Q: The target is phosphoribosylformylglycinamidine (FGAM) synthase from Coriobacteriia, possibly just one domain of it.

Target sequence: MGLFGFGKKKSPTYTYKMLFSSPFNYERDHQIKSLALKRLNDAGVVVSNTKTTVMGPGAKSEFTGEPGEAIIITNDAIDGRASFMTIEVKTNEASAEAINAAFADIKSILFDADIFFREF

Starting minibinder: MKQIILFILDKDGKPAQPPLDIIVPEGEEYERAREVFEKDADELEARGIDDLLGVVFTEDDSRFVLRR

This is the structural model for those sequences.
Amino acid sequence: MGLFGFGKKKSPTYTYKMLFSSPFNYERDHQIKSLALKRLNDAGVVVSNTKTTVMGPGAKSEFTGEPGEAIIITNDAIDGRASFMTIEVKTNEASAEAINAAFADIKSILFDADIFFREF
Amino acid sequence: MKQIILFILDKDGKPAQPPLDIIVPEGEEYERAREVFEKDADELEARGIDDLLGVVFTEDDSRFVLRR
Repeated sequence: MGLFGFGKKKSPTYTYKMLFSSPFNYERDHQIKSLALKRLNDAGVVVSNTKTTVMGPGAKSEFTGEPGEAIIITNDAIDGRASFMTIEVKTNEASAEAINAAFADIKSILFDADIFFREF
Repeated sequence: MKQIILFILDKDGKPAQPPLDIIVPEGEEYERAREVFEKDADELEARGIDDLLGVVFTEDDSRFVLRR
């Protein structure tokens, strides 16, 4: 069926939602985004610095590559006591298993650093 | 019907209880979440946990907070 353009626009999307029990912190946001980017790149999500789009007041980062490959990370402050981060991954290259393993690795690394959150 | 998730956070931003998955009529997310928050907050405050904040996440990526 003529879904080839349609299918390209429907690359699998994986979402990881984290409610942190700590205030929004710009430096911590940058560190977590860098960790996530590294682990997702290692998992096979090929994005490059030449295609990165940063949107908004430091809360949303979009990393892009070839069509269908993207990492979008949003981090919102909640009432000065918490923050909410969403990692959205679009990829045709990495498997669901690799992406979920990367999410688990990110969680393990953050928890080892005493950066705790509730996933949901 | 829509699903929402309600967190009730203490003064330090930690969940004061496990998050609640709540099924509500579409369009009644706030009203129904408020009812549950007020009831559970009453119980938490009776146990000495004050300065509570409700944080609600909806299916359509909106979110809102609830205060006493």

A: Every structure and every effect on binding described here comes from computational prediction, with no laboratory measurement behind it.

Q: Any predicted binding benefit from P18E in the binder?

A: Yes, a predicted benefit. The loop proline has no steady contact with the target, whereas glutamate forms a salt bridge with the target's R118. That charge pair probably explains the gain, even though binder R63 stops packing against target D76. This becomes the working design.

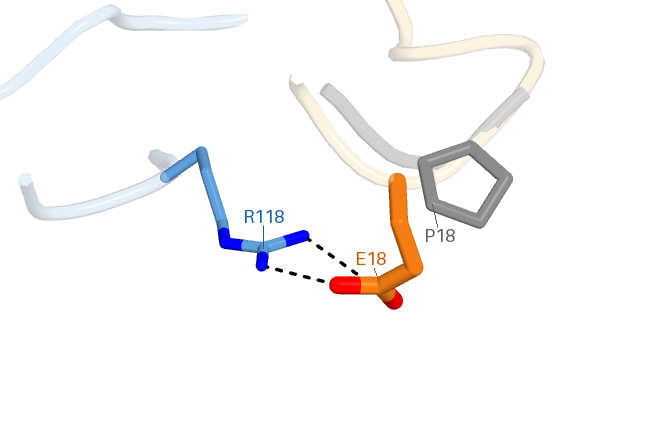
P18E beside target R118, with the old side chain gray, the new one orange and the target's residues blue. Dashes in these pictures mark polar contacts in a single prediction; only those that persist from model to model count as bonds in the text.

Q: Is predicted binding gained or reduced with F7S+R63K+R67E?

A: Greatly reduced, with no reliable binding pose. In the working design, F7 on the first strand rests against target L19, R118 and F120, while R63 and R67 pair with target D76 and D79. Serine gives up the aromatic surface and E67 would face a like charge, so either could be responsible.

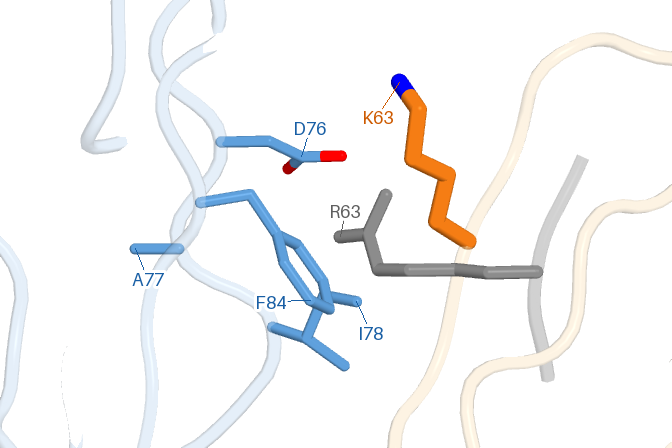
R63K with target D76, A77, I78 and F84.

Q: Does F7E+E18D+L53M make this a weaker binder in the predictions?

A: Yes, a far weaker one, which cannot be placed with confidence. F7E puts a charge into a largely hydrophobic contact, E18D shortens the acid reaching target R118, and L53M alters a strand residue lying against target D79 and R81. Their separate costs are unknown.

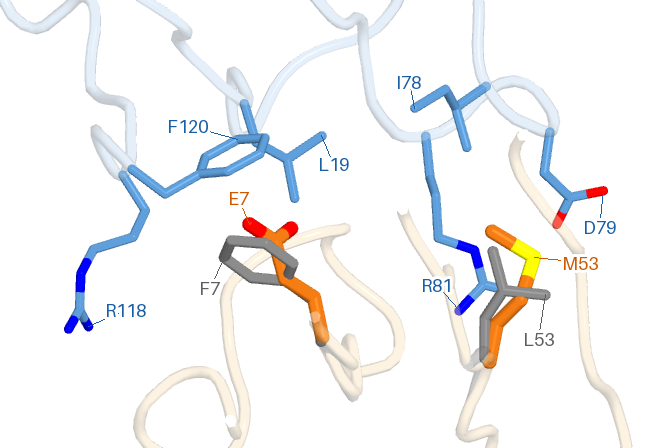
L53M and F7E overlaid on the earlier pose, with target L19, D79, R81, R118 and F120.

Q: Any expected benefit from L9Y+E26D+R63F?

A: None. It's a large predicted liability, and no dependable pose emerges. Binder L9 only grazes target L19, R81 and A82, and tyrosine may be too bulky there. R63F removes the charge that pairs with target D76, while binder E26 has no steady contact to lose.

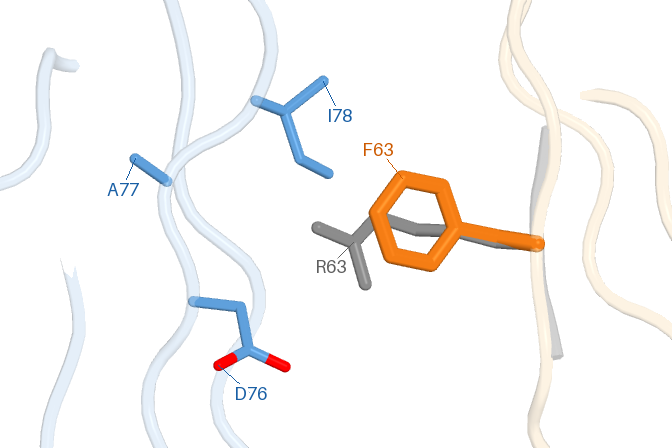
R63F overlaid on the earlier pose, with target D76, A77 and I78.

Q: Is modelled binding gained or reduced with K11E+L52F+R67V?

A: Sharply reduced, leaving the pose uncertain. The binder's loop residues K11 and L52 merely brush target R81, but R67 forms a salt bridge with target D79 that valine cannot make. That loss is a plausible cause, though it isn't isolated.

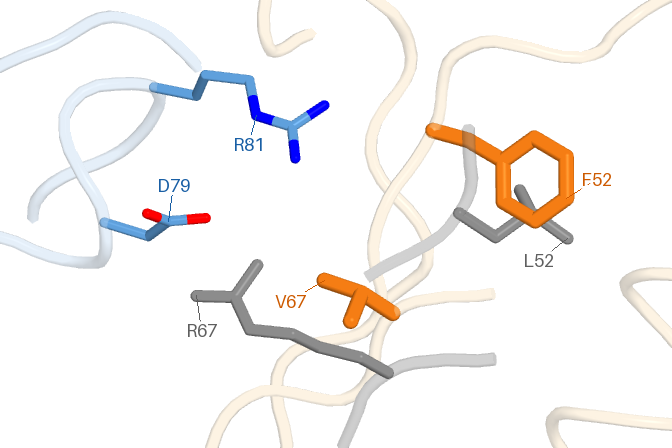
R67V and L52F with target D79 and R81.

Q: I was wondering whether E18I+D51S+F57I is predicted to weaken the binder.

A: Yes, severely, and no convincing complex forms. The mutations remove both acids that pair with target R118 and R81. They also replace the third-strand ring that meets target F84 and F120 with a smaller, branched side chain. Any of these losses could contribute.

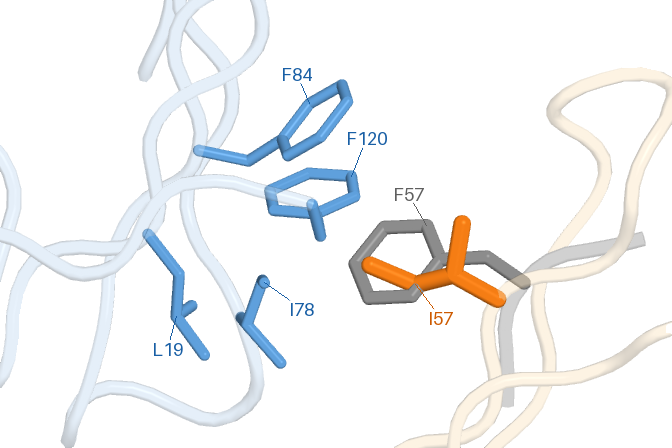
F57I among target L19, I78, F84 and F120.

Q: Any computed binding benefit from D12V+G13Q+F57M?

A: None. It's a major liability, with no trustworthy pose. Binder G13 makes a backbone hydrogen bond to target S21, and D12 lightly touches target S21 and R81. Glycine may permit a loop shape that glutamine resists, but the binder also loses its ring at 57.

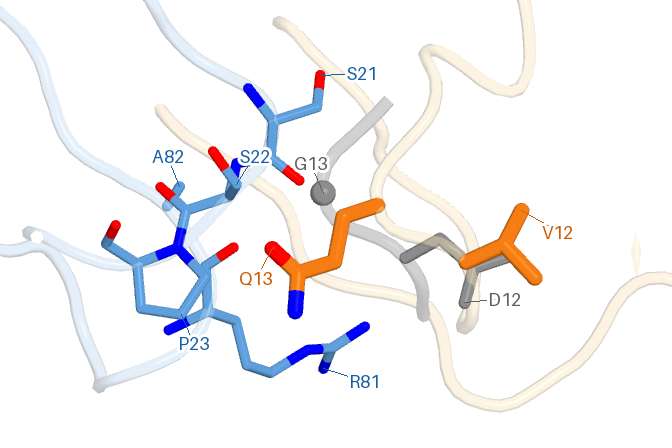
G13Q and D12V near target S21, S22, P23 and R81.

Q: Is binding expected to be gained or reduced with I5V+D51E+F57Y?

A: Much reduced, and the binder has no clear placement. Valine trims a strand residue touching target F120, glutamate lengthens the acid holding target R81, and tyrosine adds a hydroxyl near target F84 and F120. All are conservative swaps, which suggests a tight fit at one or more of these sites.

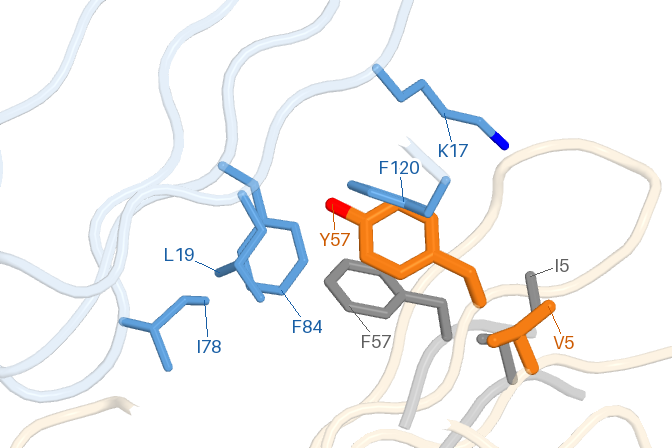
F57Y and I5V with target L19, I78, F84 and F120.

Q: Can you tell me if E18R makes a weaker binder in the model?

A: Yes, a weaker one. The salt bridge with target R118 disappears, and the new arginine finds no steady partner. As a lone mutation, it supports the value of a negative charge here.

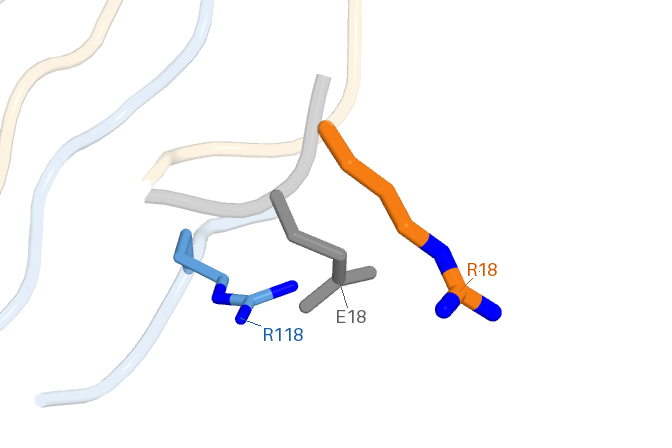
E18R beside target R118.

Q: Any predicted benefit from I5D?

A: None. It's a liability, and the pose becomes unreliable. Binder I5 sits on the first strand against target F120. Aspartate is a poor partner for that nonpolar ring and a poor strand former, and either could explain the loss.

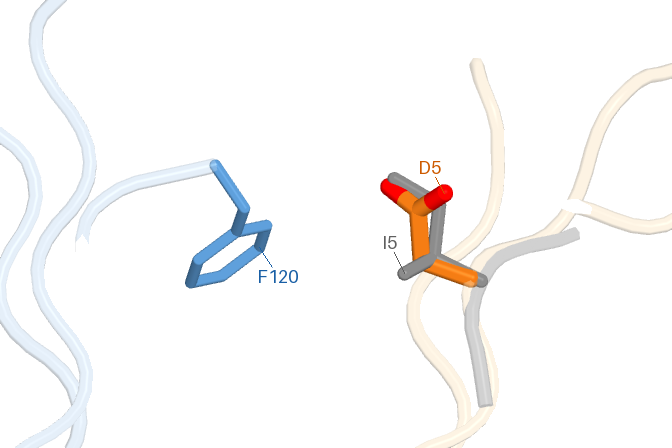
I5D beside target F120.

Q: Is computed binding gained or reduced with G13Q+E18Y+P19E?

A: Heavily reduced, without a credible pose. Binder E18 and P19 both engage target R118, one by charge and the other by packing. Both are replaced, along with the glycine bonded to target S21, so the loop may lose its hold in several places.

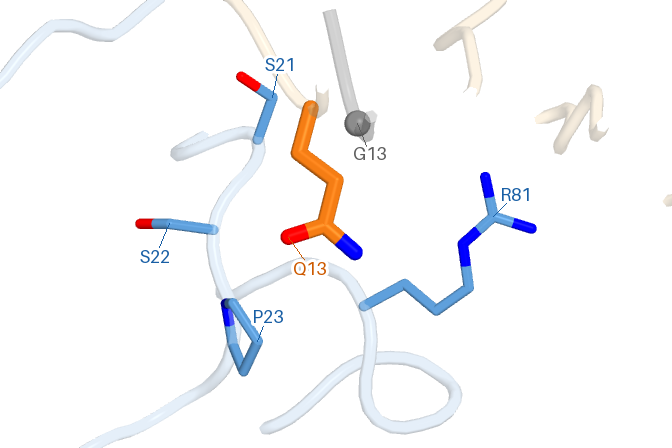
G13Q near target S21, S22, P23 and R81.

Q: I was wondering if Y30E+D61N+R63Y gives a weaker predicted binder.

A: Not weaker; stronger, in fact. On the fourth strand, Y63 trades a salt bridge with target D76 for packing against target D76, I78 and F84. N61 gives up a salt bridge with target K17 and only skims the surface, and helix position 30 has no steady contact either way. The tyrosine's packing is a plausible source of the gain, but all three enter the working design together.

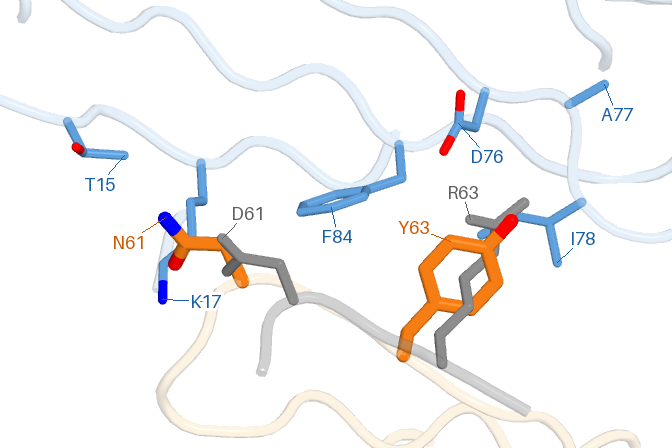
R63Y and D61N with target K17, D76, I78 and F84.

Q: Any modelled binding benefit from Q3K+V55A+S62N?

A: Yes, a large predicted benefit. Binder positions 3 and 62 have no steady target contact before or after, and A55 touches target I78 as valine does, so the direct contacts don't explain it. Nearby, binder F57 takes over from Y63 against target I78, while binder N61 and Y63 gain hydrogen bonds to target E88 and D76, respectively. Perhaps the smaller alanine lets the strands settle differently. All three mutations are kept.

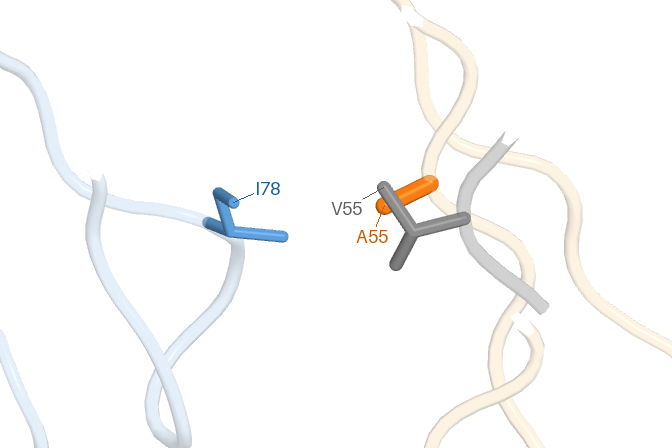
V55A beside target I78.

Q: Is predicted binding gained or reduced with P15L+E18L+A55V?

A: Greatly reduced. Binder loop position 15 shifts from target L19 to R118, and L18 loses the salt bridge with that arginine. Valine still meets target I78, but binder F57 no longer does, and N61 loses its bond to target E88. This fits a preference for a small residue at 55 without proving it.

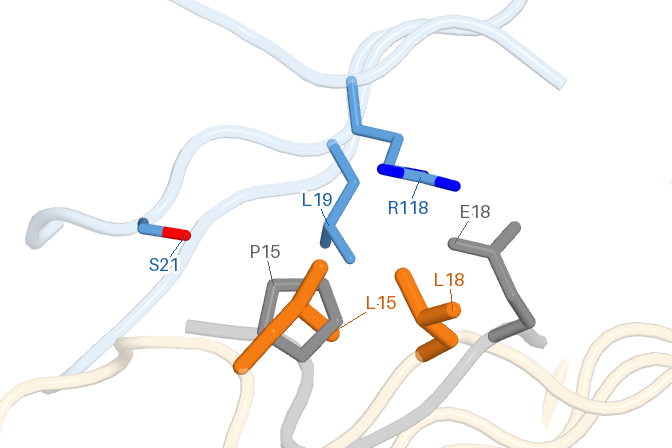
P15L and E18L with target L19, S21 and R118.

Q: Would Y63I be expected to make this a weaker binder?

A: Yes, far weaker. Isoleucine still lies against target D76 and F84, but it lacks tyrosine's hydrogen bonds to D76 and the backbone of A77. Binder A55 and F57 also leave target I78, and new contacts with target F84 and K17 don't compensate. Hydrophobic bulk alone seems insufficient here.

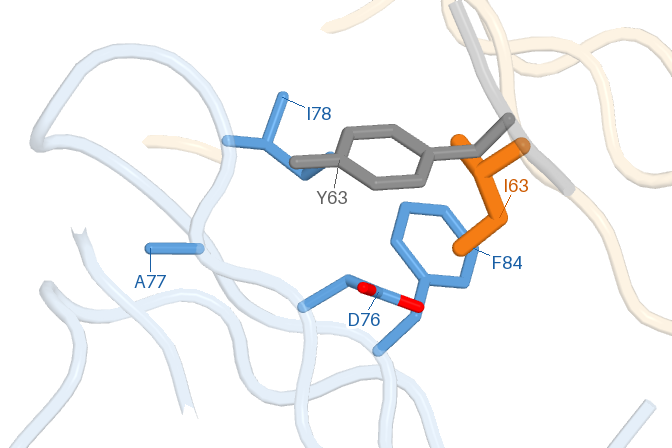
Y63I with target D76, A77, I78 and F84.

Q: Any computed benefit from D10Q?

A: None. It's a predicted liability. This loop position keeps its backbone hydrogen bond to target R81, and binder L9 adds another. However, binder D51 loses its salt bridge with R81, A55 leaves target I78, and Y63 loses its hydrogen bond to target D76. The cost appears to be indirect.

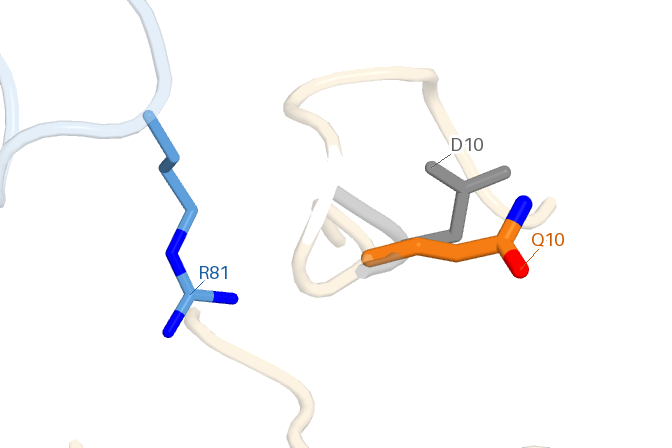
D10Q beside target R81.

Q: Is modelled binding gained or reduced with K11M+G13D+D51Q?

A: Reduced by a wide margin, with no settled pose. Binder K11 has little contact to lose, but G13D may distort the loop at target S21, and D51Q neutralizes the partner of target R81. The blame can't be divided among them.

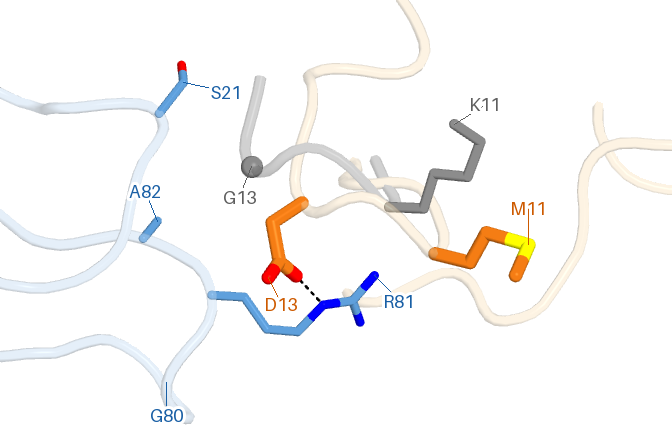
G13D and K11M near target S21, G80, R81 and A82.

Q: I was wondering whether L52F+Y63E+R67L weakens predicted binding.

A: Yes, drastically, and the complex is no longer well defined. Y63E swaps the ring for a negative charge beside target D76, and R67L removes the positive partner of target D79. Both seem ill suited to this acidic stretch, while binder L52 has only a glancing contact with target R81.

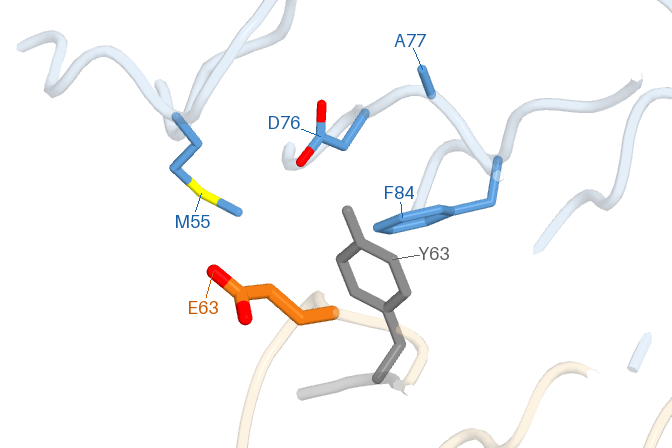
Y63E overlaid on the earlier pose, with target M55, D76, A77 and F84.

Q: Any predicted benefit from E18R in the current working design?

A: None. It's a liability here too. Arginine only brushes target R118, where glutamate forms a salt bridge, which again points to charge pairing. The working design keeps E18.

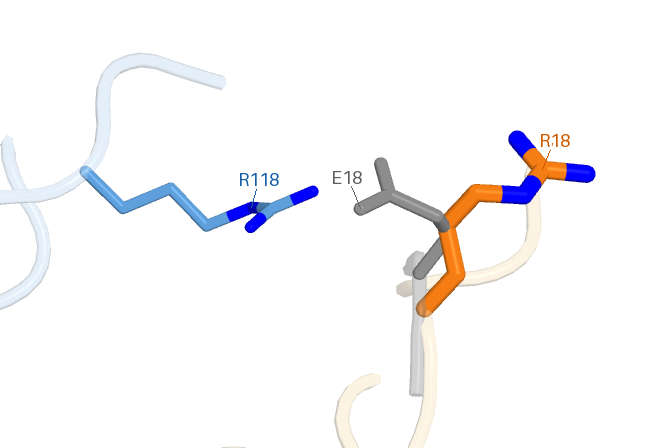
E18R next to target R118.

Q: Which design comes out best overall?

A: The one carrying P18E, Y30E+D61N+R63Y and Q3K+V55A+S62N. It is predicted to bind far better than the start, and its interface is modelled with confidence.

Final sequence: MKKIILFILDKDGKPAQEPLDIIVPEGEEEERAREVFEKDADELEARGIDDLLGAVFTEDNNYFVLRR

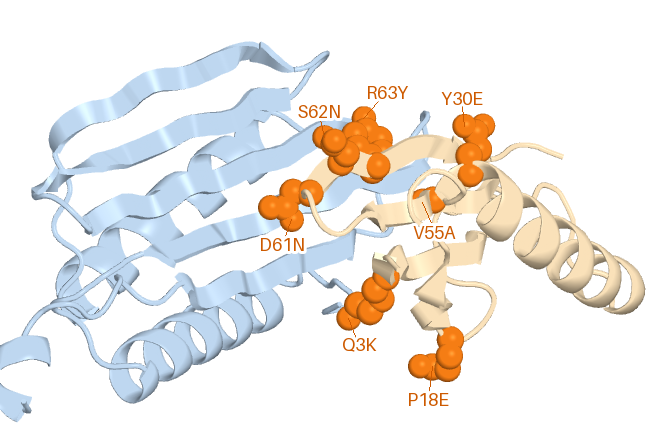
The final complex, with the target pale blue, the binder pale orange and side chains that differ from the start as orange spheres.

Q: What does this target want from a binder?

A: The predictions favor a hydrophobic strand face, with binder I5, F7 and F57 covering target L19, I78, F84 and F120, and probably a small residue at 55. They favor tyrosine at 63, which both packs and hydrogen bonds around target D76, with N61 nearby bonding to target E88.

Around that face, they favor complementary charges: binder E18 for target R118, D51 for target R81, and R67 for target D79. The best design also keeps D10 and G13, with their backbone bonds to target R81 and S21, and the packing of P15, P19 and L53.

Single mutations argue against aspartate at binder position 5, glutamine at 10, arginine at 18 and isoleucine at 63. Replacing F7, G13, D51, F57 or R67 also looks risky, though that evidence comes only from combined mutations.